# Learning a Binding Site One Mutant at a Time

Two phenylalanines sit side by side on a helix of this target, a bacterial sterol-binding protein, and give a binder a broad, greasy, aromatic surface to cover. Around them lie a strand edge, a loop with an acidic residue, and a short helix rich in small and oily side chains.

Target sequence: MTTAREKMKEIGERLAARSAEASSIGGVFRFDLQGEGGGTFLVNLRDAIGVQEGDGPAACTLRLSTGDFLDLVAGKVSGQELFFGQRLTVEGDMGLALKLQALMDLLR

Starting binder, 92 residues: NEKIEAAKDLKEGLIDKNRRNKNYSLEEQQGFLEILWLIQNLIEEGEEEDEDEEDEDYEDALEELEEYIEENKLNTKEDIAREAVEIVRRYL

Predicted complex (target, then binder):
Amino acid sequence: MTTAREKMKEIGERLAARSAEASSIGGVFRFDLQGEGGGTFLVNLRDAIGVQEGDGPAACTLRLSTGDFLDLVAGKVSGQELFFGQRLTVEGDMGLALKLQALMDLLR
Amino acid sequence: NEKIEAAKDLKEGLIDKNRRNKNYSLEEQQGFLEILWLIQNLIEEGEEEDEDEEDEDYEDALEELEEYIEENKLNTKEDIAREAVEIVRRYL
């Protein structure tokens, strides 16, 4: 079973490799991953491109289960599907939230 | 074409409202994003159907957006839904 920490380490490496594309999205997402193997992670697309484990300031916060997050990153489900299915809660900057698919595209 | 531009204007206006107002409850924020994603879907469907003057999918998306907005007018998202409905009706 892949943990959030393991997946987020991979994500950080991918963001660093594609930092210009990441910065074109901008902002900081906070992922609050619930359940076994979860945690809180900051995905910085603004200045220090990468992923940091732990809480902190973010423009847009997403809350979902760890399993759903792994499916989202793998492309098995979209952010919209999760959201309208009541499996994703979003707070903050909704303009940034609308860029969630662009972020997911970078991670694959 | 004029409907697509109206939908884009609505989307940008709602994003601005979200960024200027930091007192929205969690439930209000979900309603805000629900409307924004539906508007984005409407825009994308309208841009994909250049070859067909009769755009049933676009009209269906507009009806779905209107219906969703109307269903939410009496909950904690009422002011957002009412504003969006007025704008959508202006361009239908």

The phenylalanines are the target's Phe83 and Phe84. The binder lays its second helix across them, with Trp37 touching both as well as the target's Gly79, Gln80 and Leu98. Its first helix reaches the loop, where Arg19 forms a salt bridge with the target's Asp93.

Every structure here, and every gain, loss or tie, is a computed estimate and not a measurement. Each mutant is built from the running best, the leading design at that point, which at first is the starting binder. Try to answer each problem before reading its solution.

## 1. Positions 34, 37 and 52

Problem: On the binder, Glu34 lies against the target's Phe83 and Phe84, Trp37 covers those two plus Gly79, Gln80 and Leu98, and Asp52 sits in a loop away from the target. Is the mutant Glu34→Tyr, Trp37→Phe, Asp52→Glu predicted to strengthen how the binder holds onto the target?

Solution: No, predicted binding stays roughly where it was, and the running best is kept. Tyr34 still meets both phenylalanines. Phe37 gives up only Gly79, though the binder's Leu38 loses Phe84. Probably the aromatic replacements keep enough greasy surface to compensate.

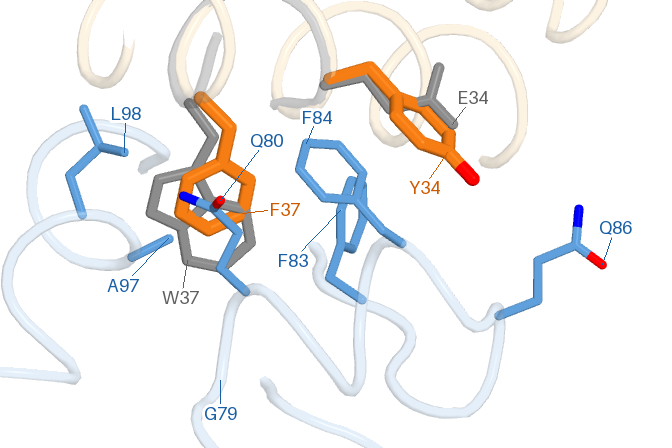
Close-up of Trp37→Phe and Glu34→Tyr near the target's Phe83, Phe84 and Leu98, with the old side chains gray, the new ones orange and the target's residues blue. Dashes in these pictures mark polar contacts in a single prediction; the description keeps to bonds found in a majority of the models.

## 2. Positions 34 and 80

Problem: Glu34 again faces the target's Phe83 and Phe84, while Ile80, on the binder's fourth helix, has no steady contact with the target. Could you be kind and say whether, after Glu34→Ala and Ile80→Val, the binder is predicted to attach better than before?

Solution: About as before, by prediction, so neither replacement is adopted. Ala34 still touches both phenylalanines, and Val80 remains away from the target. Alanine is small but nonpolar, which plausibly suits an aromatic neighbor as well as a charged side chain does.

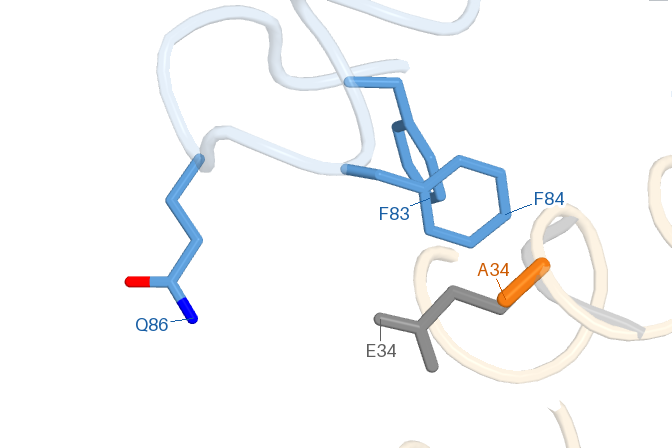
Close-up of Glu34→Ala beside the target's Phe83, Phe84 and Gln86.

## 3. Positions 26, 30 and 38

Problem: The binder's Leu26 lies on the target's Thr89 and Glu91. Gln30 touches Phe83 and Thr89 and hydrogen-bonds to the backbone of Val90, and Leu38 rests on Phe84. Is the Leu26→Arg, Gln30→Leu, Leu38→Met mutant predicted to bind less well than the running best?

Solution: Yes, much weaker binding is predicted, and the running best stands. The model finds no trustworthy placement for this mutant, so its new contacts cannot be read. One likely factor is that Leu30 cannot make the side-chain hydrogen bond that Gln30 made, but the three replacements are not separated.

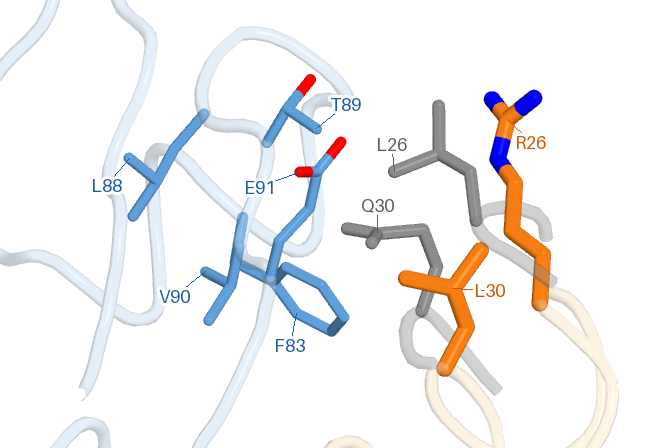
Close-up of Gln30→Leu and Leu26→Arg near the target's Phe83, Thr89, Val90 and Glu91.

## 4. Positions 1, 24 and 37

Problem: Asn1, at the binder's start, and Tyr24, in a loop, have no steady target contact. Trp37 still covers Gly79, Gln80, Phe83, Phe84 and Leu98. Say we engineered Asn1→Ser, Tyr24→Phe and Trp37→Phe into the binder. Gain, loss, or no real change in predicted binding?

Solution: No real change is predicted, and the running best continues unaltered. Phe37 keeps every contact except Gly79, while Ser1 and Phe24 stay clear of the target. As in the first mutant, a smaller aromatic side chain at position 37 seems to be tolerated.

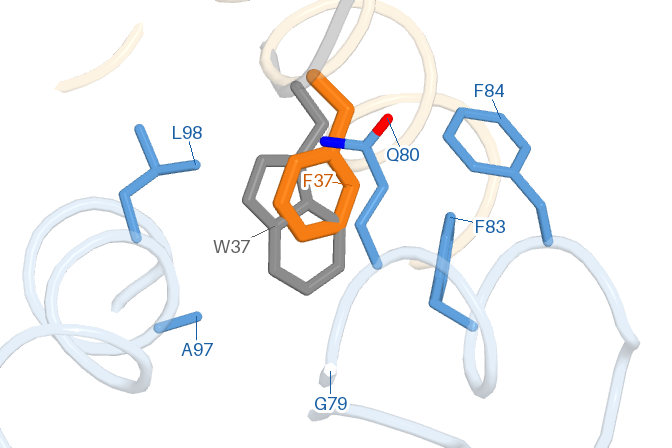
Close-up of Trp37→Phe among the target's Gly79, Gln80, Phe83, Phe84 and Leu98.

## 5. Positions 11, 30 and 36

Problem: The binder's Lys11 lies along the target's Leu98, and Leu36 touches Met94 and Leu98. Gln30 contacts Phe83 and Thr89 and hydrogen-bonds to Val90's backbone. Is the mutant Lys11→Ile, Gln30→Tyr, Leu36→Trp predicted to strengthen the binder's hold?

Solution: No, predicted binding gets much weaker, and the running best is unchanged. Again the modelled complex is too uncertain to show what the new side chains touch. Tyrosine and tryptophan are far bulkier than the residues they replace, so crowding is a reasonable suspicion, though not an isolated cause.

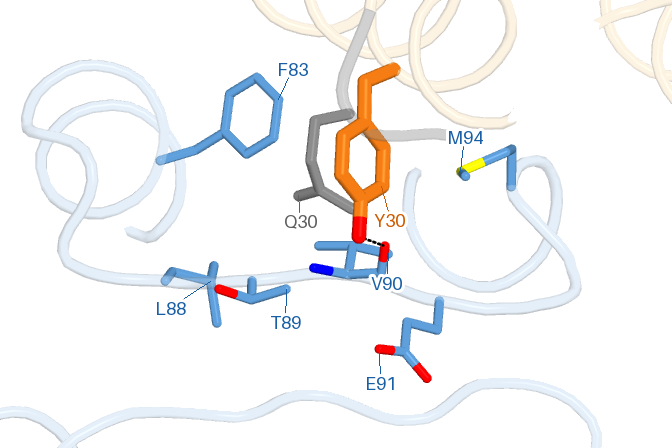
Close-up of Gln30→Tyr near the target's Phe83, Thr89, Val90 and Glu91.

## 6. Positions 19, 33 and 38

Problem: Arg19 pairs its positive charge with the target's Asp93. Leu33 fits among Phe83, Val90, Met94 and Ala97, and Leu38 covers Phe84. Could you say whether, after Arg19→Ala, Leu33→Phe and Leu38→Asn, the binder is predicted to attach better?

Solution: No, it is predicted to attach far less well, and the running best remains. Ala19 has no steady contact, so the salt bridge is gone. Phe33 keeps Leu33's contacts and adds Leu98, but Asn38 only grazes Phe84, and the binder's Asn18 loses its hydrogen bond to Met94's backbone. The lost charge pairing probably contributes.

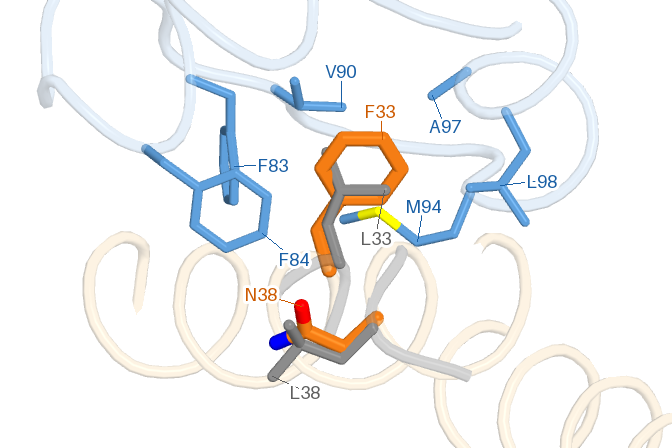
Close-up of Leu33→Phe and Leu38→Asn near the target's Phe83, Phe84, Met94 and Leu98.

## 7. Positions 33, 34 and 41

Problem: Leu33 touches the target's Phe83, Val90, Met94 and Ala97, Glu34 touches Phe83 and Phe84, and Asn41 hydrogen-bonds to Gln80. Is the Leu33→Thr, Glu34→Thr, Asn41→Glu mutant predicted to bind less well than the running best?

Solution: Yes, much weaker binding is predicted, and none of the three is kept. No reliable pose emerges, so the new contacts stay unknown. Threonine is smaller and more polar than leucine, a likely handicap at position 33, where the neighbors offer nonpolar surface.

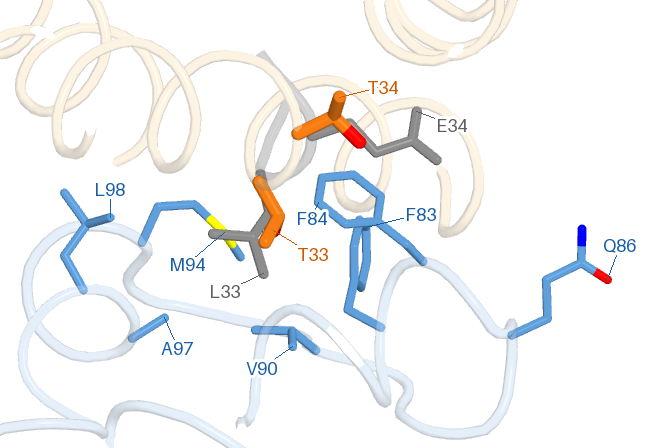
Close-up of Leu33→Thr and Glu34→Thr near the target's Phe83, Phe84, Val90, Met94 and Ala97.

## 8. Positions 29, 34 and 36

Problem: Gln29 lies against the target's Glu91 and Met94 and hydrogen-bonds to Gly92's backbone. Glu34 touches Phe83 and Phe84, and Leu36 touches Met94 and Leu98. Say we engineered Gln29→Glu, Glu34→Val and Leu36→Ile into the binder. Gain, loss, or no real change in predicted binding?

Solution: Loss, and a large one by prediction, so the running best holds. Val34 and Ile36 keep their predecessors' contacts, but Glu29 puts a negative charge close to the target's Glu91, and the binder's Leu33 loses Ala97. Repulsion between like charges is the likeliest explanation, though no variant tests it alone.

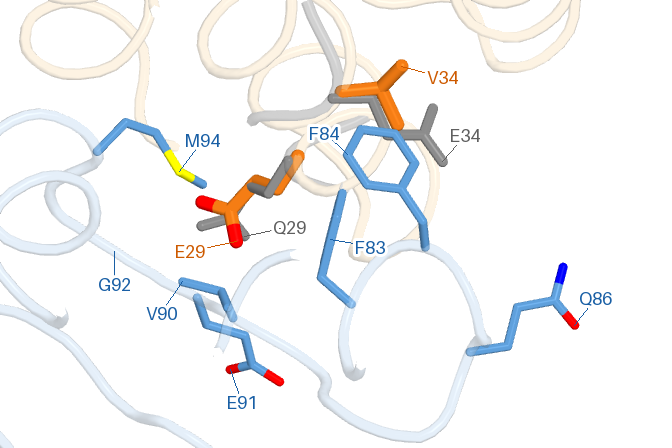
Close-up of Gln29→Glu and Glu34→Val near the target's Phe83, Phe84, Glu91, Gly92 and Met94.

## 9. Positions 26, 29 and 33

Problem: These three binder residues line the strand side of the site. Leu26 meets Thr89 and Glu91, Gln29 meets Glu91 and Met94 and hydrogen-bonds to Gly92's backbone, and Leu33 meets Phe83, Val90, Met94 and Ala97. Is the mutant Leu26→Tyr, Gln29→Asn, Leu33→Tyr predicted to strengthen binding?

Solution: No, binding is predicted to get much weaker, and the running best is retained. The model cannot settle on a pose. Asparagine is shorter than glutamine and tyrosine larger than leucine, so a poorer fit is plausible, but which replacement matters most is unknown.

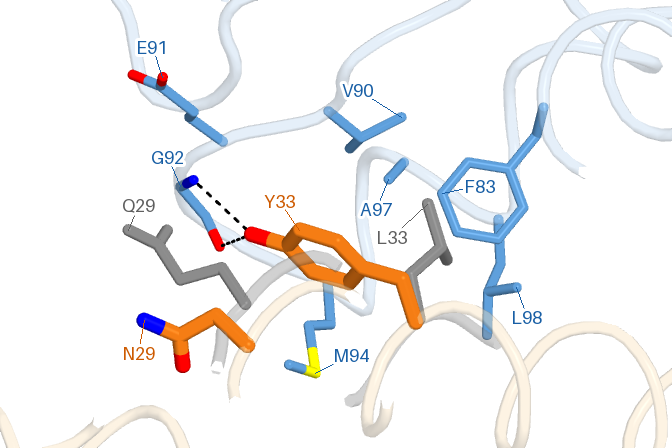
Close-up of Leu33→Tyr and Gln29→Asn near the target's Phe83, Val90, Glu91, Met94 and Ala97.

## 10. Positions 15, 26 and 36

Problem: The binder's Ile15 sits on the target's Gly95, Leu26 on Thr89 and Glu91, and Leu36 on Met94 and Leu98. Could you say whether, after Ile15→Phe, Leu26→Ile and Leu36→Gln, the binder is predicted to attach better than before?

Solution: No, it is expected to attach far less well, and the running best persists. With no dependable pose, the new contacts are unreadable. Gln36 places a polar group where leucine met oily neighbors, which may be part of the cost, as may the bulk of Phe15.

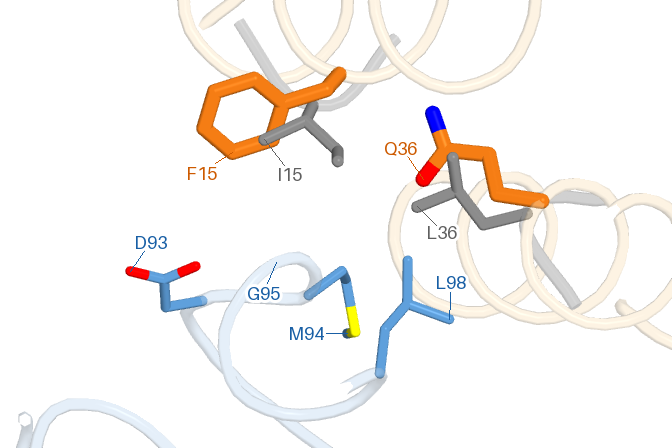
Close-up of Ile15→Phe and Leu36→Gln, the variant laid onto the earlier design's pose, near the target's Asp93, Met94, Gly95 and Leu98.

## 11. Positions 32, 34 and 76

Problem: Phe32, on the binder's second helix, and Thr76, in a loop, have no steady target contact, while Glu34 touches Phe83 and Phe84. Is the Phe32→Ile, Glu34→Ala, Thr76→Leu mutant predicted to bind less well than the running best?

Solution: No; better binding is predicted. All three replacements are carried forward in a new running best. Ala34 keeps both phenylalanines, Ile32 makes only marginal contact with Met94, and Leu76 touches nothing on the target. Glu34→Ala made no real difference alongside Ile80→Val, so the predicted gain may depend on its new partners, but the contacts do not say how.

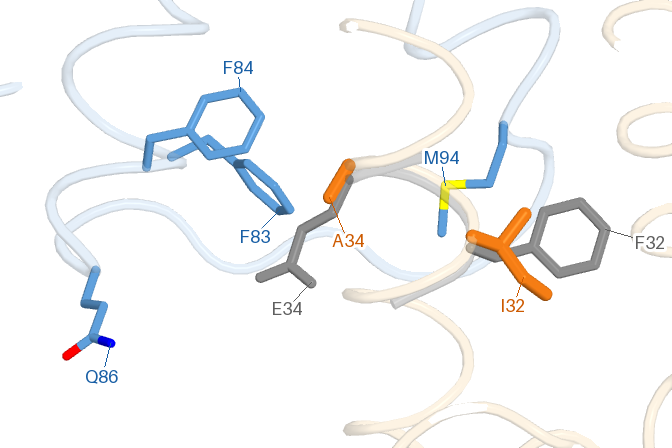
Close-up of Glu34→Ala and Phe32→Ile near the target's Phe83, Phe84, Gln86 and Met94.

## 12. Positions 15 and 39

Problem: Ile15 rests on the target's Gly95, and Ile39, on the binder's second helix, has no steady target contact. Say we engineered Ile15→Val and Ile39→Thr into the binder. Gain, loss, or no real change in predicted binding?

Solution: No real change is predicted, so both are set aside. Val15 still meets Gly95, Thr39 stays off the target, and the binder's Lys11 picks up Leu98. Valine is only slightly smaller than isoleucine and equally nonpolar, which probably explains the tolerance here.

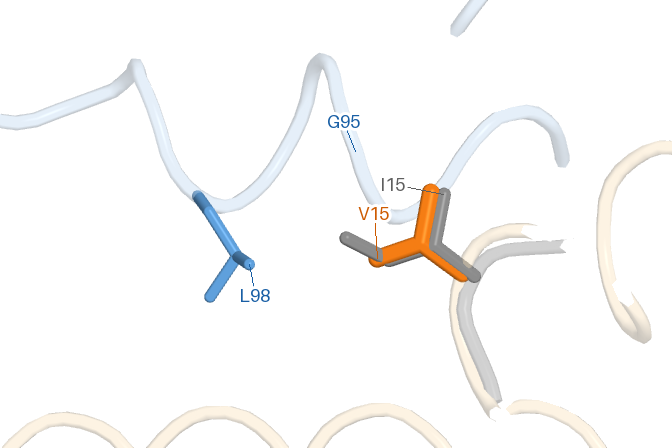
Close-up of Ile15→Val near the target's Gly95 and Leu98.

## 13. Positions 34, 37 and 41

Problem: Ala34 now touches the target's Phe83 and Phe84. Trp37 spans Gly79, Gln80, Phe83, Phe84 and Leu98, and Asn41 hydrogen-bonds to Gln80. Is the mutant Ala34→Phe, Trp37→Gly, Asn41→Gln predicted to strengthen the binder's hold?

Solution: No, predicted binding gets much weaker, and the running best is untouched. Phe34 keeps both phenylalanines, but Gly37 and Gln41 each make only faint contact with Gln80 and Phe84, and the binder's Leu38 loses Phe84. Glycine has no side chain to cover the surface tryptophan filled, a likely major cost.

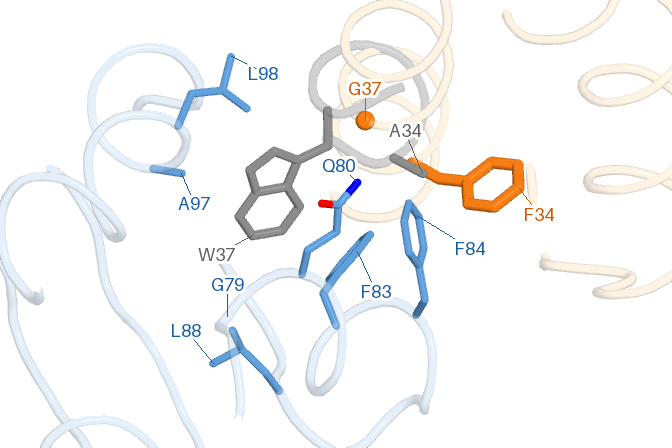
Close-up of Trp37→Gly and Ala34→Phe near the target's Gly79, Gln80, Phe83, Phe84 and Leu98.

## 14. Positions 40 and 87

Problem: Gln40 just grazes the target's Leu98, and Ile87, on the binder's fourth helix, lies away from the interface. Could you say whether, after Gln40→Glu and Ile87→Ala, the binder is predicted to attach better than before?

Solution: Yes, it is predicted to attach better, and both replacements join the running best. Glu40 rests more firmly on Leu98, while Ala87 still has no steady target contact. That firmer contact may help, but a charge beside leucine is no obvious advantage, and the two replacements are not separated.

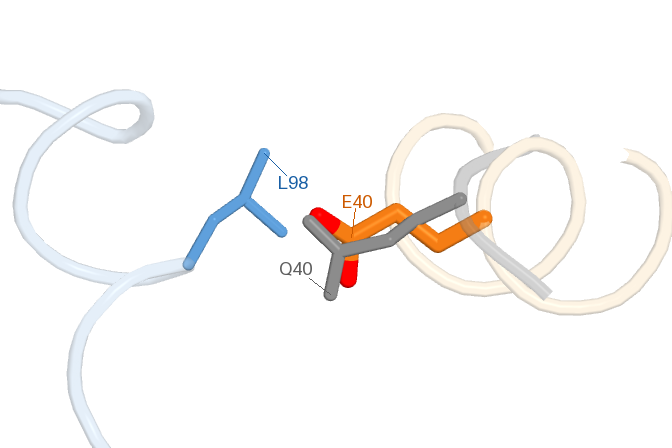
Close-up of Gln40→Glu beside the target's Leu98.

## 15. Positions 2, 15 and 31

Problem: In the current running best, Ile15 touches the target's Gly95 and Leu98. Glu2 and Gly31 have no steady target contact. Is the Glu2→Arg, Ile15→Val, Gly31→Ala mutant predicted to bind less well than the running best?

Solution: Yes, much weaker binding is predicted, and the running best stays. Val15 keeps Gly95 but loses Leu98; Arg2 and Ala31 remain off the target. Since Val15 was tolerated in an earlier background, that one lost contact seems too little to explain so large a drop.

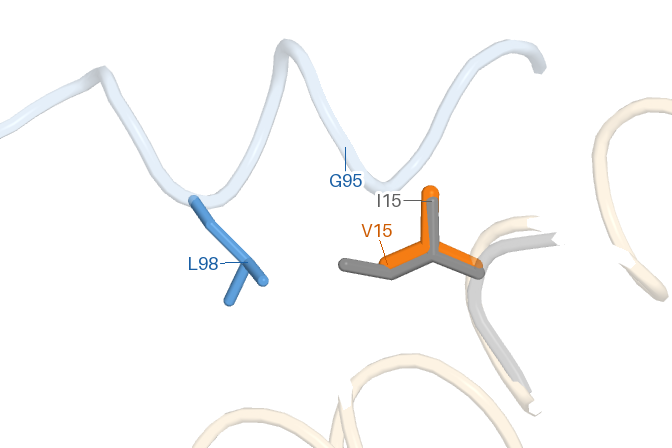
Close-up of Ile15→Val near the target's Gly95 and Leu98.

## 16. Positions 68 and 69

Problem: Tyr68 and Ile69 are neighbors on the binder's third helix, with no steady target contact. Say we engineered Tyr68→Ala and Ile69→Val into the binder. Gain, loss, or no real change in predicted binding?

Solution: Loss, again predicted to be large, and the running best is kept. Neither new residue touches the target, so direct contacts explain nothing. Both replacements remove bulk, most of it at Tyr68, and this may weaken the binder's own packing.

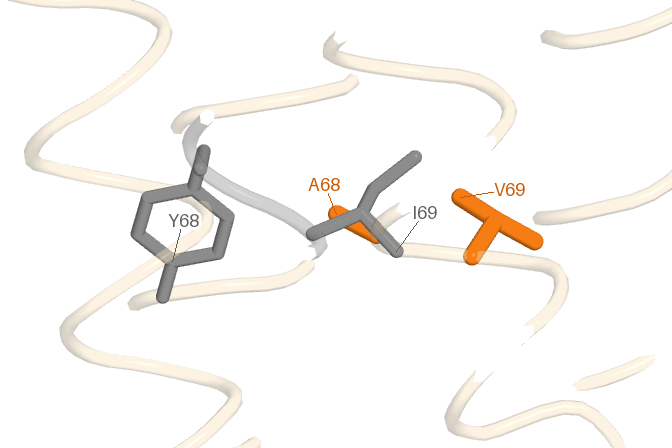
Close-up of Tyr68→Ala and Ile69→Val, with the old binder laid onto the new pose and no target residue close enough to be drawn.

## 17. Positions 1 and 5

Problem: Asn1 and Glu5 lie near the start of the binder, without steady target contact. Is the mutant Asn1→Ser, Glu5→Gln predicted to strengthen how the binder holds onto the target?

Solution: No, predicted binding stays roughly where it was, and the running best goes on as it is. Ser1 and Gln5 also stay clear of the target. Small polar changes here, including the loss of one negative charge, seem to matter little, probably because they lie outside the interface.

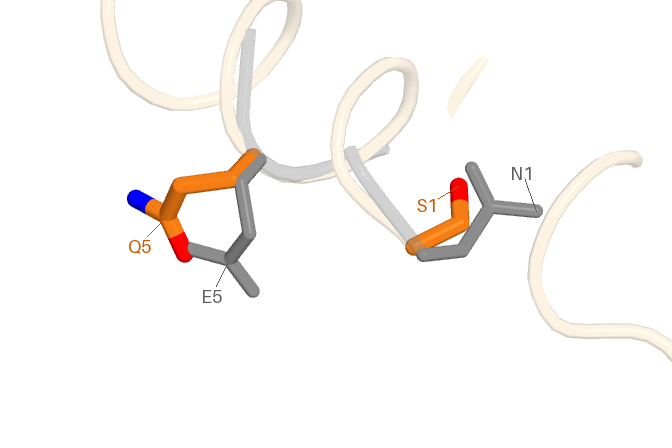
Close-up of Asn1→Ser and Glu5→Gln, with no target residue close enough to be drawn.

## 18. Positions 6, 13 and 22

Problem: Ala6 and Gly13 are on the binder's first helix and Lys22 is in the loop after it; none has a steady target contact. Could you say whether, after Ala6→Leu, Gly13→Gln and Lys22→Pro, the binder is predicted to attach better?

Solution: No, it is predicted to attach far less well, and the running best survives. The new residues do not touch the target either. Two small residues become larger and a rigid proline enters the loop, so a disturbed binder fold is plausible, but the contacts cannot confirm it.

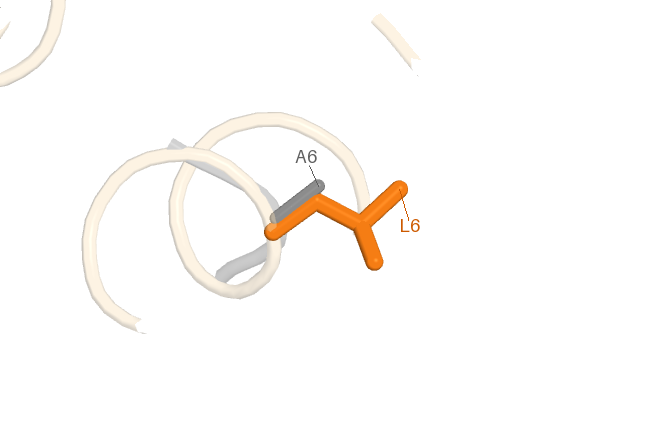
Close-up of Ala6→Leu, with no target residue close enough to be drawn.

## 19. Positions 17, 39 and 85

Problem: Lys17, Ile39 and Val85 sit on the binder's first, second and fourth helices, all without steady target contact. Is the Lys17→Val, Ile39→Thr, Val85→Ala mutant predicted to bind less well than the running best?

Solution: Yes, much weaker binding is predicted, and the running best is not replaced. The three new residues stay off the target, and the binder's Leu36 even gains Met94. Thr39 was tolerated earlier in another background, and the contacts leave this predicted loss unexplained.

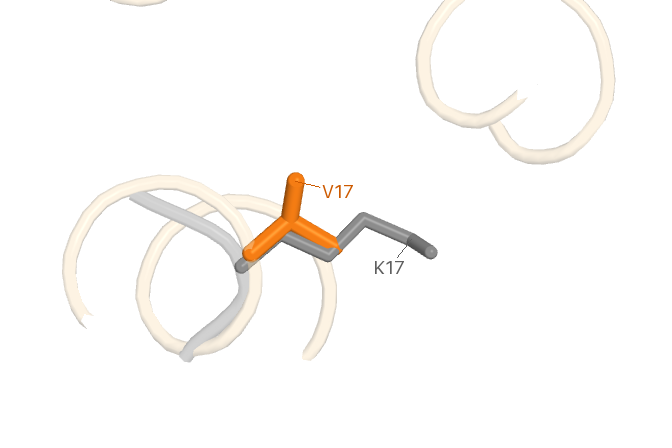
Close-up of Lys17→Val, with no target residue close enough to be drawn.

## The design that leads

The overall best is the mutant from problem 14. It carries Phe32→Ile, Glu34→Ala, Gln40→Glu, Thr76→Leu and Ile87→Ala, and is predicted to bind far better than the starting binder.

Final binder sequence: NEKIEAAKDLKEGLIDKNRRNKNYSLEEQQGILAILWLIENLIEEGEEEDEDEEDEDYEDALEELEEYIEENKLNLKEDIAREAVEAVRRYL

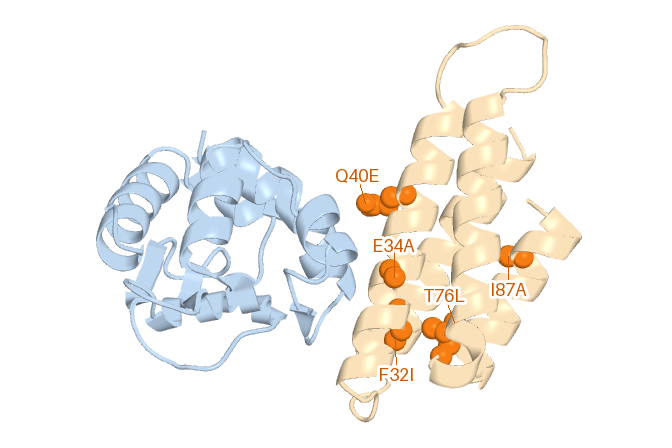
The whole final complex, with the target pale blue, the binder pale orange, and the side chains that differ from the start shown as orange spheres.

## What this target wants from a binder

The predictions favor a greasy second helix laid over the target's Phe83 and Phe84. Position 37 wants an aromatic side chain: tryptophan is in the leading design, phenylalanine roughly matches it in the predictions, and the mutant with glycine is predicted to fare much worse. Position 34 accepts alanine, and tyrosine also holds its own there. Leucine is the safe choice at 26, 33, 36 and 38, since every mutant that changes one of them is predicted to be much weaker, though always with other replacements present.

Polar partners matter at the edges. The predictions favor keeping glutamine at 29 and 30, where it reaches the backbone of Gly92 and Val90, asparagine at 18 and 41, and arginine at 19 to pair with the target's Asp93. A negative charge at 29, close to the target's Glu91, is best avoided. Glutamate at 40 belongs to the leading design, but its own share of the predicted gain is unknown.

Residues far from the target also deserve care. Position 1 tolerates serine, yet mutants altering the binder's other helices and loops can be predicted to lose heavily without any new residue touching the target. The sensible habit is to protect the binder's own fold as well as its interface, and to test replacements singly when the cause matters.